# Designing a minibinder against a DUF4325 protein

The target is a DUF4325 domain-containing protein from unclassified Elusimicrobiota.

Target sequence: MTDNNDTAARISIREVCGDAPLTGTSGIKIHKLIVSHWAASKSVEVDFAKVRPSPTFLHEAIGRLIGQFPKAEIVAKLRLSGLSALDKKTLNGIVVNQYHALVNAEKLKNRPRIIPKLKE

Starting binder sequence: SEDEDVFEDFLAFAKKMKRRARRSGKGKRDRREFEDFVEFGMAWMERVGMSPEFARALEELLA

Modelled complex:
């Protein structure tokens, strides 16, 4: 049949997860689908219409991408739709926290290994 | 408003990074990190369907 005929894939959370709780396990499932499409050189739109994702779901599905892929790749290959204002707020906080953690981790890798307070 | 709340985390972190870049004195890396975050944030606002004014608010910090 005529499957997709472009480089974009659409993931409907409601179609993929059905009645399953939108928590960590469901979030991991969506995360893997995103990564699978990116490995096949397809951009991804994730559609949150008519679902109520938990903060844990948003973290596992989307937030974890920040630490795993270059940020330019994420924004080039990901579009989100159907998020309520509350869910956008939750997700944006998660994304900023992940970005902050990434920046801090890079700085810790560059610190001297000597721990000044070990002497007594 | 909800729109301001949705944006606040990005704005607050961007301002923090801007202040850090100004204080370091040798802040080419800190300035680049700040600019990278702003560029990411502008693109992210678009990708989640935020109003264009939020991307412009981040862009204004680059001055």
């Amino acid at each position: 049949m005529t499957d997709n005929n472009d480089t974009a894939a659409r993931i409907s959370i409601r179609e993929v997860c059905g009645d399953a709780p939108l928590t960590g396990t469901s979030g991991i499932k969506i995360h893997k689908l995103i990564v699978s499409h990116w490995a096949a050189s397809k951009s991804v739109e994730v559609d949150f219409a008519k679902v109520r994702p938990s903060p844990t779901f948003l973290h596992e599905a989307i937030g974890r991408l920040i630490g795993q892929f270059p940020k330019a790749e994420i924004v080039a290959k990901l579009r989100l739709s159907g998020l309520s204002a509350l869910d956008k707020k939750t997700l944006n906080g998660i994304v900023v926290n992940q970005y902050h953690a990434l920046v801090n981790a890079e700085k810790l890798k560059n610190r001297p290994r000597i721990i000044p307070k070990l002497k007594e | 408003s909800e729109d301001e709340d949705v944006f606040e985390d990005f704005l607050a972190f961007a301002k923090k990074m801007k202040r850090r870049a100004r204080r370091s004195g040798k802040g080419k890396r800190d300035r680049r990190e700040f600019e990278d975050f702003v560029e990411f944030g502008m693109a992210w606002m678009e990708r989640v369907g935020m109003s264009p004014e939020f991307a412009r608010a981040l862009e204004e910090l680059l001055a």

All structures and changes in binding described here are computed, not measured.

## The second helix and its neighbors

What happens with valine in place of the binder's Phe37 and phenylalanine in place of its Met45?

Prediction: The design comes out far behind the starting binder, which remains the incumbent, or best so far. No reliable complex emerges. Phe37 rests against target Tyr99, and valine may be too short to replace that ring, though either substitution could be responsible.

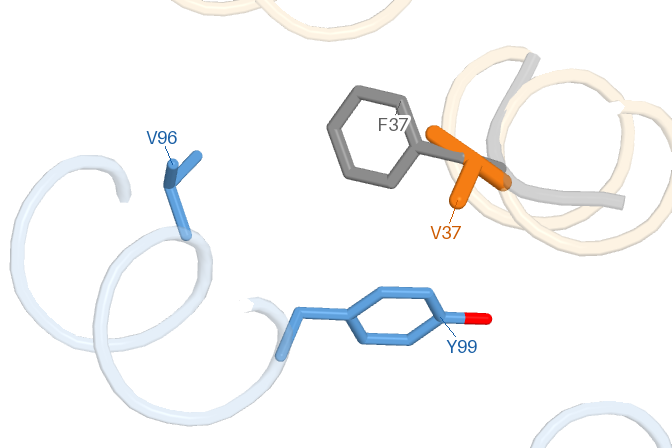
Valine in place of Phe37 near target Val96 and Tyr99, with the old side chain gray, the new one orange and target residues blue. Dashes in these pictures mark polar contacts in a single prediction; the text follows the consensus of the predictions, so the two can differ.

How does the binder fare with serine in place of Asp30 and histidine in place of Arg47?

Prediction: Predicted affinity decreases sharply. Asp30 only grazes the target, whereas Arg47 forms a backbone-to-backbone hydrogen bond with target Leu80. His47 bonds to the backbone of target Val75 and Leu78 but loses that link. Binder Val48 and Gly49 also lose contacts, suggesting that the helix end shifts.

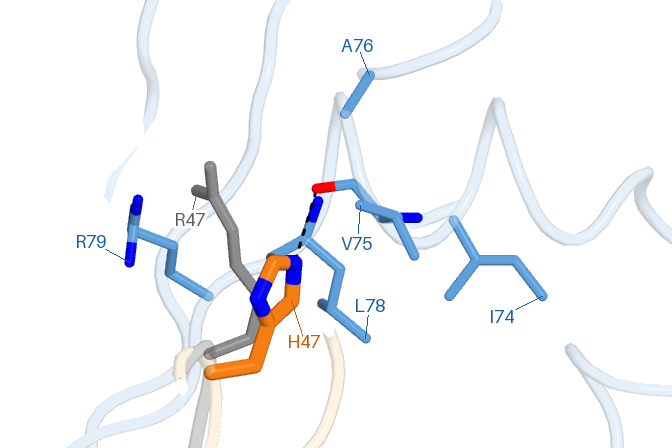
Histidine in place of Arg47, near target Val75, Leu78 and Arg79.

What about alanine in place of Phe40, again with histidine in place of Arg47?

Prediction: This design badly underperforms in silico, with no dependable binding geometry. Phe40 touches target Ile66, Lys71, Val75, Val95 and Tyr99. Alanine probably leaves this largely hydrophobic pocket empty, although histidine may share the blame.

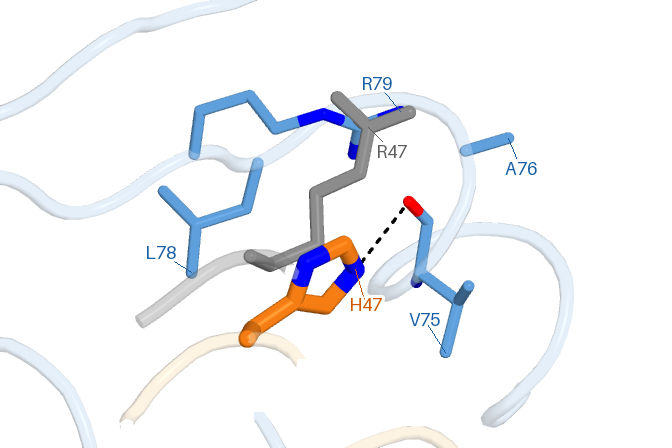
Histidine in place of Arg47, with target Val75 and Arg79.

What follows from proline in place of Asp9, glutamine in place of Lys16 and aspartate in place of Glu46?

Prediction: Predicted binding is improved, and all three substitutions enter the incumbent. Asp9 lies against target Gly93, while Pro9 also reaches target Asn92 and Val96. Its nonpolar ring plausibly suits that surface better than a carboxylate does. Gln16 and Asp46 make little or no contact here, but proline's contribution is not isolated.

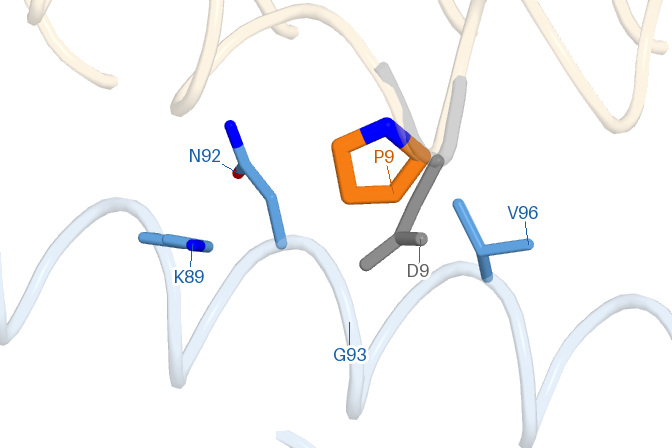
Proline in place of Asp9, beside target Asn92, Gly93 and Val96.

What is the effect of glutamate in place of Arg29 and asparagine in place of Arg47?

Prediction: Predicted binding is essentially unchanged, so the incumbent stays. Asn47 gives up arginine's packing but keeps the hydrogen bonds to the backbone of target Val75 and Leu80, adding one to Leu78. A small polar residue apparently suffices. Position 29 is peripheral before and after.

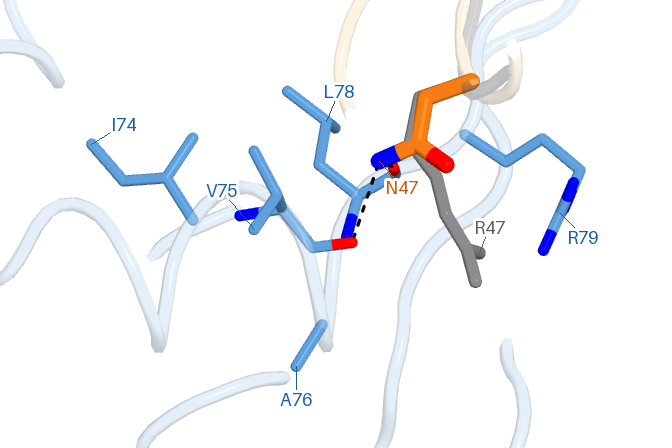
Asparagine in place of Arg47, near target Val75, Leu78 and Arg79.

How do aspartate in place of Glu2 and leucine in place of Phe37 compare with the incumbent?

Prediction: Predicted affinity is much lower. The shorter Asp2 loses contact with target Ala85, while Leu37 still meets target Tyr99. An aromatic ring may fit that tyrosine better, but the contacts do not explain so large a drop.

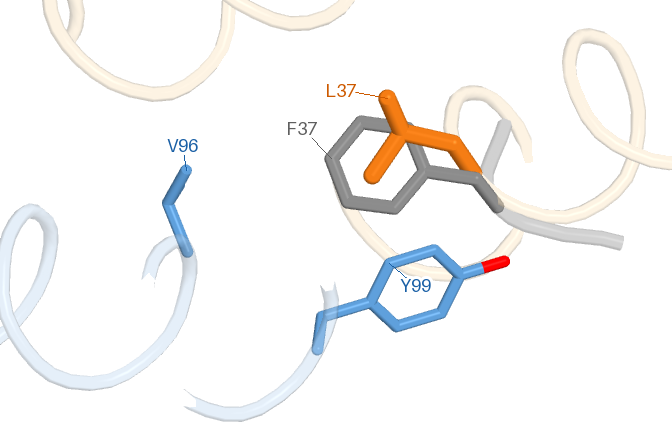
Leucine in place of Phe37, beside target Val96 and Tyr99.

## The first helix and the charged rim

What comes of methionine in place of Phe10, leucine in place of Phe13 and threonine in place of Arg32?

Prediction: The design comes out behind. Phe10 covers target Asn92, Val95 and Val96, whereas Met10 holds only Val96. Leu13 retains its target partners, Val96 and His100, and position 32 has none. Thinner packing may contribute, but no single cause is established.

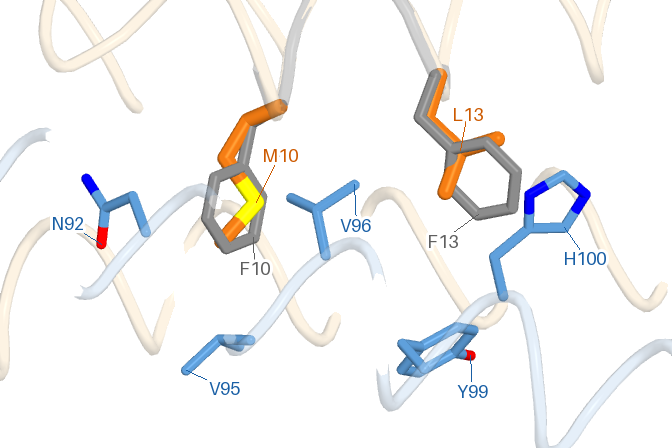
Methionine in place of Phe10 and leucine in place of Phe13, with target Val95, Val96 and His100.

What if the binder has alanine in place of Val6, glutamate in place of Asp30 and glutamine in place of Phe54?

Prediction: Predicted binding is reduced. Ala6 no longer reaches target Ala85, and Glu30 lacks the salt bridge that the incumbent's Asp30 makes with target Lys107. Position 54 has no lasting target contact, so any effect there might act through the binder's fold.

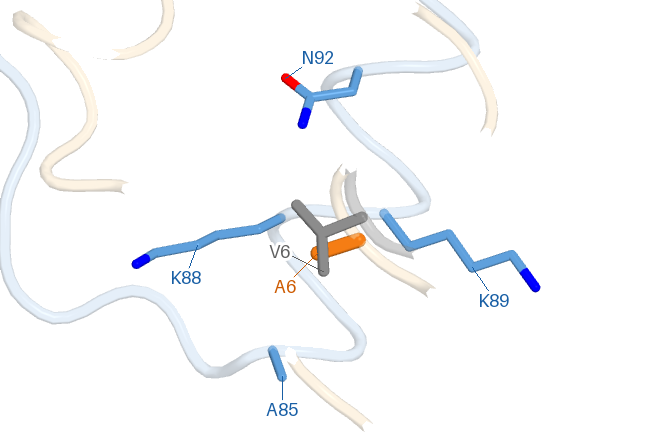
Alanine in place of Val6, near target Ala85, Lys88 and Lys89.

Where do arginine in place of Glu33, phenylalanine in place of Arg47 and arginine in place of Met50 leave the design?

Prediction: It falls far behind in the prediction. Charge reversal at position 33 trades a salt bridge with target Lys107 for one with target Glu106, and binder Asp30 loses its bridge too. Phe47 makes packing contacts without arginine's hydrogen bonds, and Arg50 finds no stable partner. These polar losses may add up.

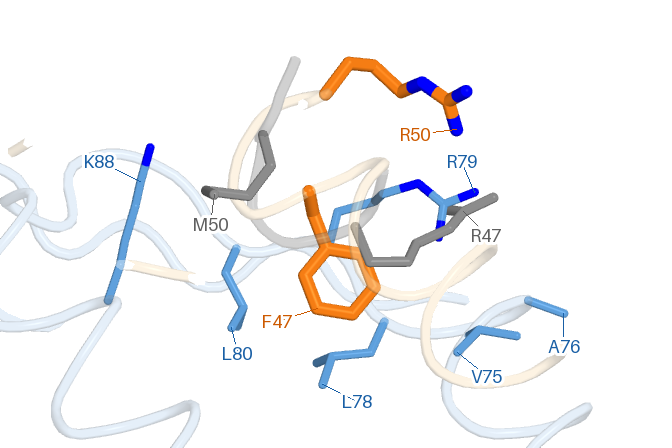
Phenylalanine in place of Arg47 and arginine in place of Met50, with target Val75, Arg79, Leu80 and Lys88.

And alanine in place of Val6 with isoleucine in place of Arg20?

Prediction: Predicted affinity increases, making this the incumbent. Ala6 loses target Ala85 but keeps target Lys88, Lys89 and Asn92. Ile20 has no persistent contact, yet it removes a positive charge near target Lys107. Since Ala6 also appears in a losing design, relief of repulsion is a plausible, unproven explanation.

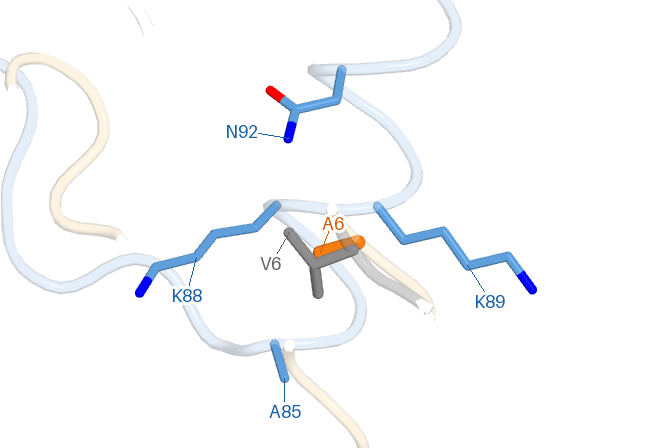
Alanine in place of Val6, beside target Ala85, Lys88, Lys89 and Asn92.

## The central hydrophobic face

What results from lysine in place of Phe10 and phenylalanine in place of Asp46?

Prediction: Predicted affinity decreases steeply, and the binder cannot be placed with confidence. Lysine would bring a charge against target Val95 and Val96. Phenylalanine cannot form the salt bridge that Asp46 makes with target Arg79 in this incumbent. Either could be costly.

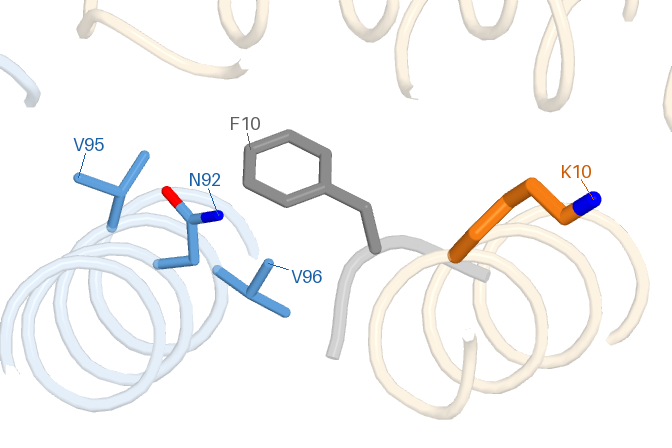
Lysine in place of Phe10, overlaid on the incumbent's pose near target Asn92, Val95 and Val96.

How about glutamine in place of both Pro9 and Phe10, plus valine in place of Phe37?

Prediction: The design underperforms severely in silico and yields no trustworthy complex. The three original rings together cover target Asn92, Gly93, Val95, Val96 and Tyr99. Polar or smaller replacements probably match this stretch of helix poorly.

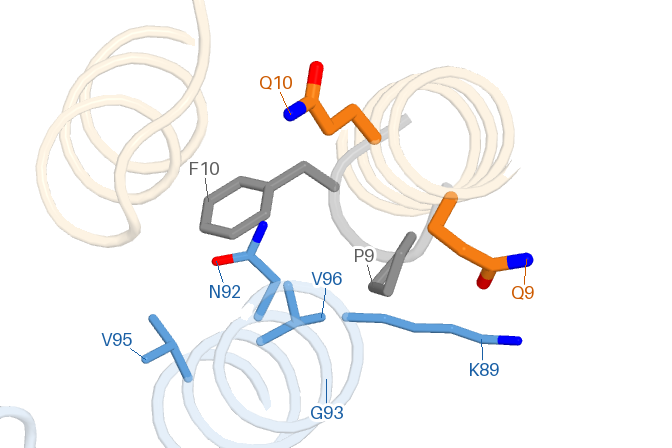
Glutamine in place of Pro9 and Phe10, overlaid on the incumbent's pose near target Asn92, Gly93 and Val96.

What happens with tyrosine in place of Ala6, leucine in place of Phe10 and methionine in place of Arg47?

Prediction: Predicted affinity is lower. Tyr6 gains no partners despite its bulk, and Leu10 loses target Val95. Met47 lies along target Leu78, Arg79 and Leu80 without hydrogen bonds, which again suggests that packing alone serves this position poorly.

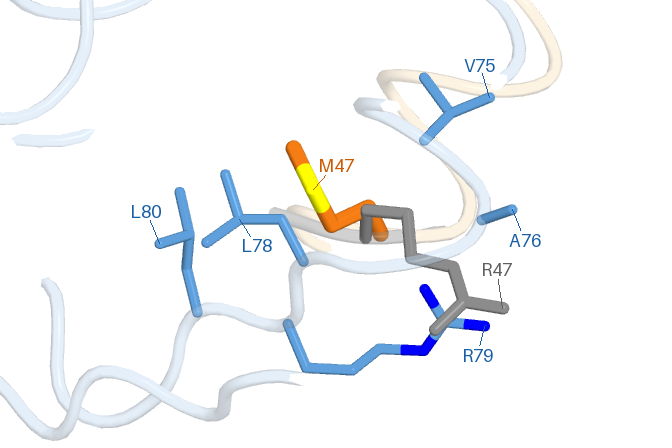
Methionine in place of Arg47, beside target Leu78, Arg79 and Leu80.

What do isoleucine in place of Ala6, leucine in place of Phe37 and lysine in place of Arg47 produce?

Prediction: Predicted binding is greatly reduced. With no credible bound structure, the new contacts are unknown. Each substitution preserves hydrophobicity or charge, so shape may matter, particularly that of the ring facing target Tyr99.

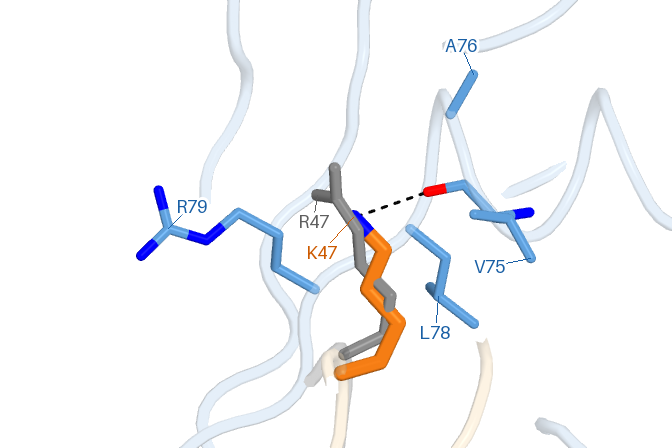
Lysine in place of Arg47, with target Val75, Leu78 and Arg79.

How does the design respond to glutamate in place of Asp5 and tyrosine in place of Phe13?

Prediction: It comes out about level, and the incumbent is retained. The longer Glu5 turns a glancing contact with target Lys89 into a salt bridge. Tyr13 keeps phenylalanine's packing and adds a hydrogen bond to target His100. Such bonds may only repay the cost of displacing water.

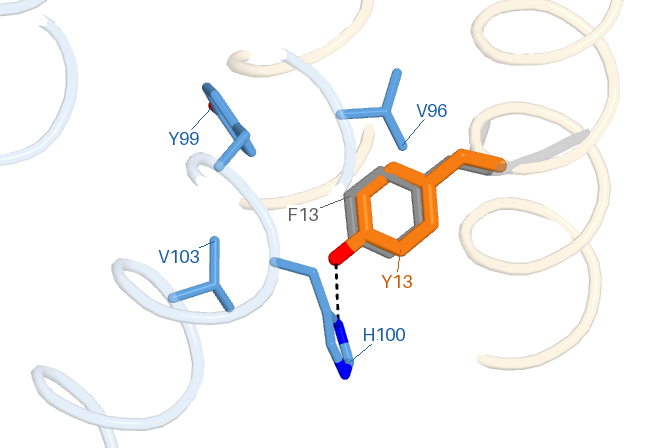
Tyrosine in place of Phe13, near target Val96 and His100.

## Around the target's strand

What about leucine in place of Phe13, glutamate in place of Ala43 and methionine in place of Val48?

Prediction: Predicted affinity holds roughly steady, and nothing is carried forward. Leu13 still meets target Val96 and His100, and Glu43 still meets target Val75. Met48 settles against target Lys88, Leu91 and Asn92, which valine only brushes. Binder Phe10 loses target Val95, however, perhaps offsetting that gain.

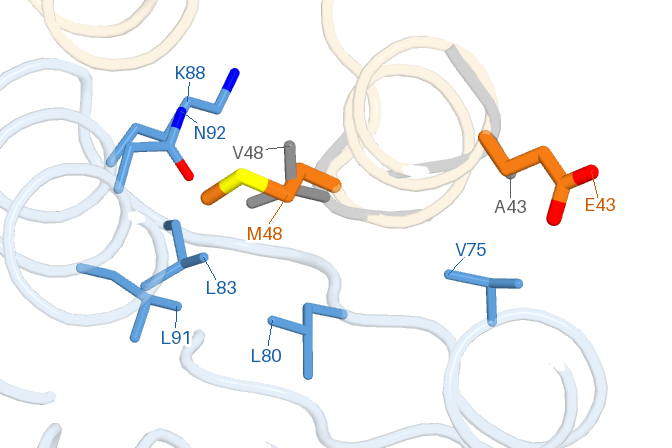
Methionine in place of Val48 and glutamate in place of Ala43, with target Val75, Lys88, Leu91 and Asn92.

What if methionine in place of Phe10 accompanies asparagine in place of Arg47?

Prediction: The design roughly matches the incumbent in silico without replacing it. Met10 keeps target Asn92 but loses both valines. Asn47 preserves the bonds to the target backbone and adds hydrogen bonds to target Leu78 and Arg79. Either these compensate, or methionine costs little here.

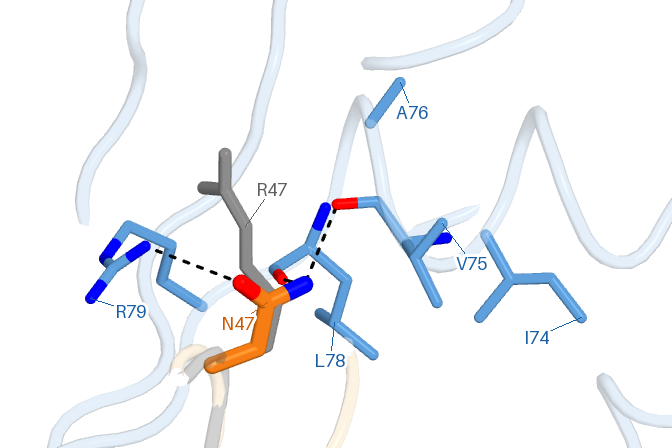
Asparagine in place of Arg47, beside target Val75, Leu78 and Arg79.

How does asparagine in place of Arg47 fare with isoleucine in place of Val48?

Prediction: Predicted binding is about unchanged, and the incumbent stands. Asn47 again maintains the backbone links, while the larger Ile48 closes on target Leu80 and Lys88. As with methionine, extra packing at position 48 brings no evident benefit.

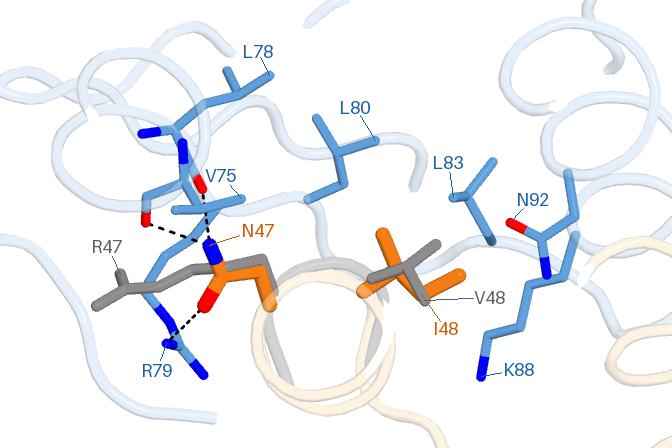
Asparagine in place of Arg47 and isoleucine in place of Val48, near target Arg79, Leu80 and Lys88.

What is the effect of serine in place of Ala6 and tyrosine in place of Asp46?

Prediction: Predicted affinity is far lower. Ser6 keeps alanine's contacts, but Tyr46 forfeits the salt bridge and hydrogen bond to target Arg79. Binder Arg47 also loses its packing and its backbone bond to target Leu80. This points toward a disturbance around position 46, though serine is not ruled out.

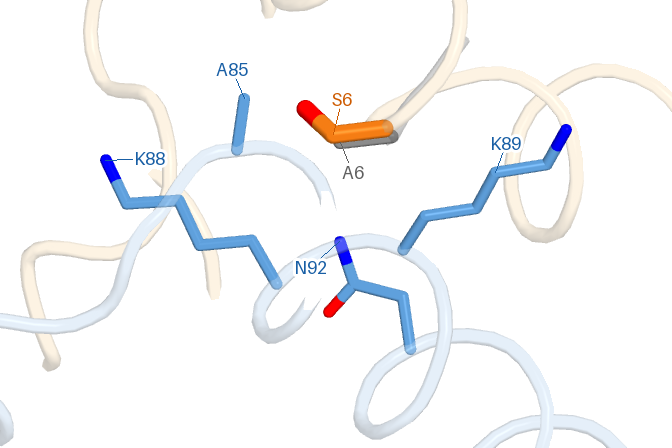
Serine in place of Ala6, near target Lys88, Lys89 and Asn92.

## What this target wants from a binder

The best design comes out far ahead of the start in the prediction, with a confidently modelled interface. It carries alanine in place of Val6, proline in place of Asp9, glutamine in place of Lys16, isoleucine in place of Arg20 and aspartate in place of Glu46.

Final sequence: SEDEDAFEPFLAFAKQMKRIARRSGKGKRDRREFEDFVEFGMAWMDRVGMSPEFARALEELLA

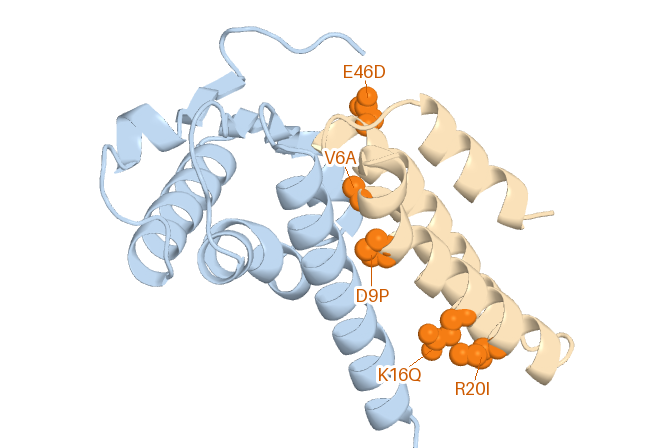
The whole complex, with the target pale blue, the binder pale orange and side chains that differ from the start as orange spheres.

The predictions favor an aromatic core: binder Phe10 on target Val95 and Val96, Phe37 against target Tyr99, and Phe40 in the pocket around target Ile66 and Val75. Binder Trp44, never varied, covers target Leu78, Leu80, Leu91 and Val95. Compact Ala6 and Pro9 fit alongside, while position 13 can accommodate leucine or tyrosine.

Around that core, they favor arginine or asparagine at binder position 47, both of which preserve the backbone bond to target Leu80. They also favor complementary charges, with binder Asp46 facing target Arg79, and binder Asp30 and Glu33 facing target Lys107.

The predictions argue against shrinking binder Phe37 or Phe40, placing a polar residue at position 10 or an aromatic one at 46 or 47, and bringing positive charge near target Lys107. Because every design combines substitutions, each of these preferences is an inference.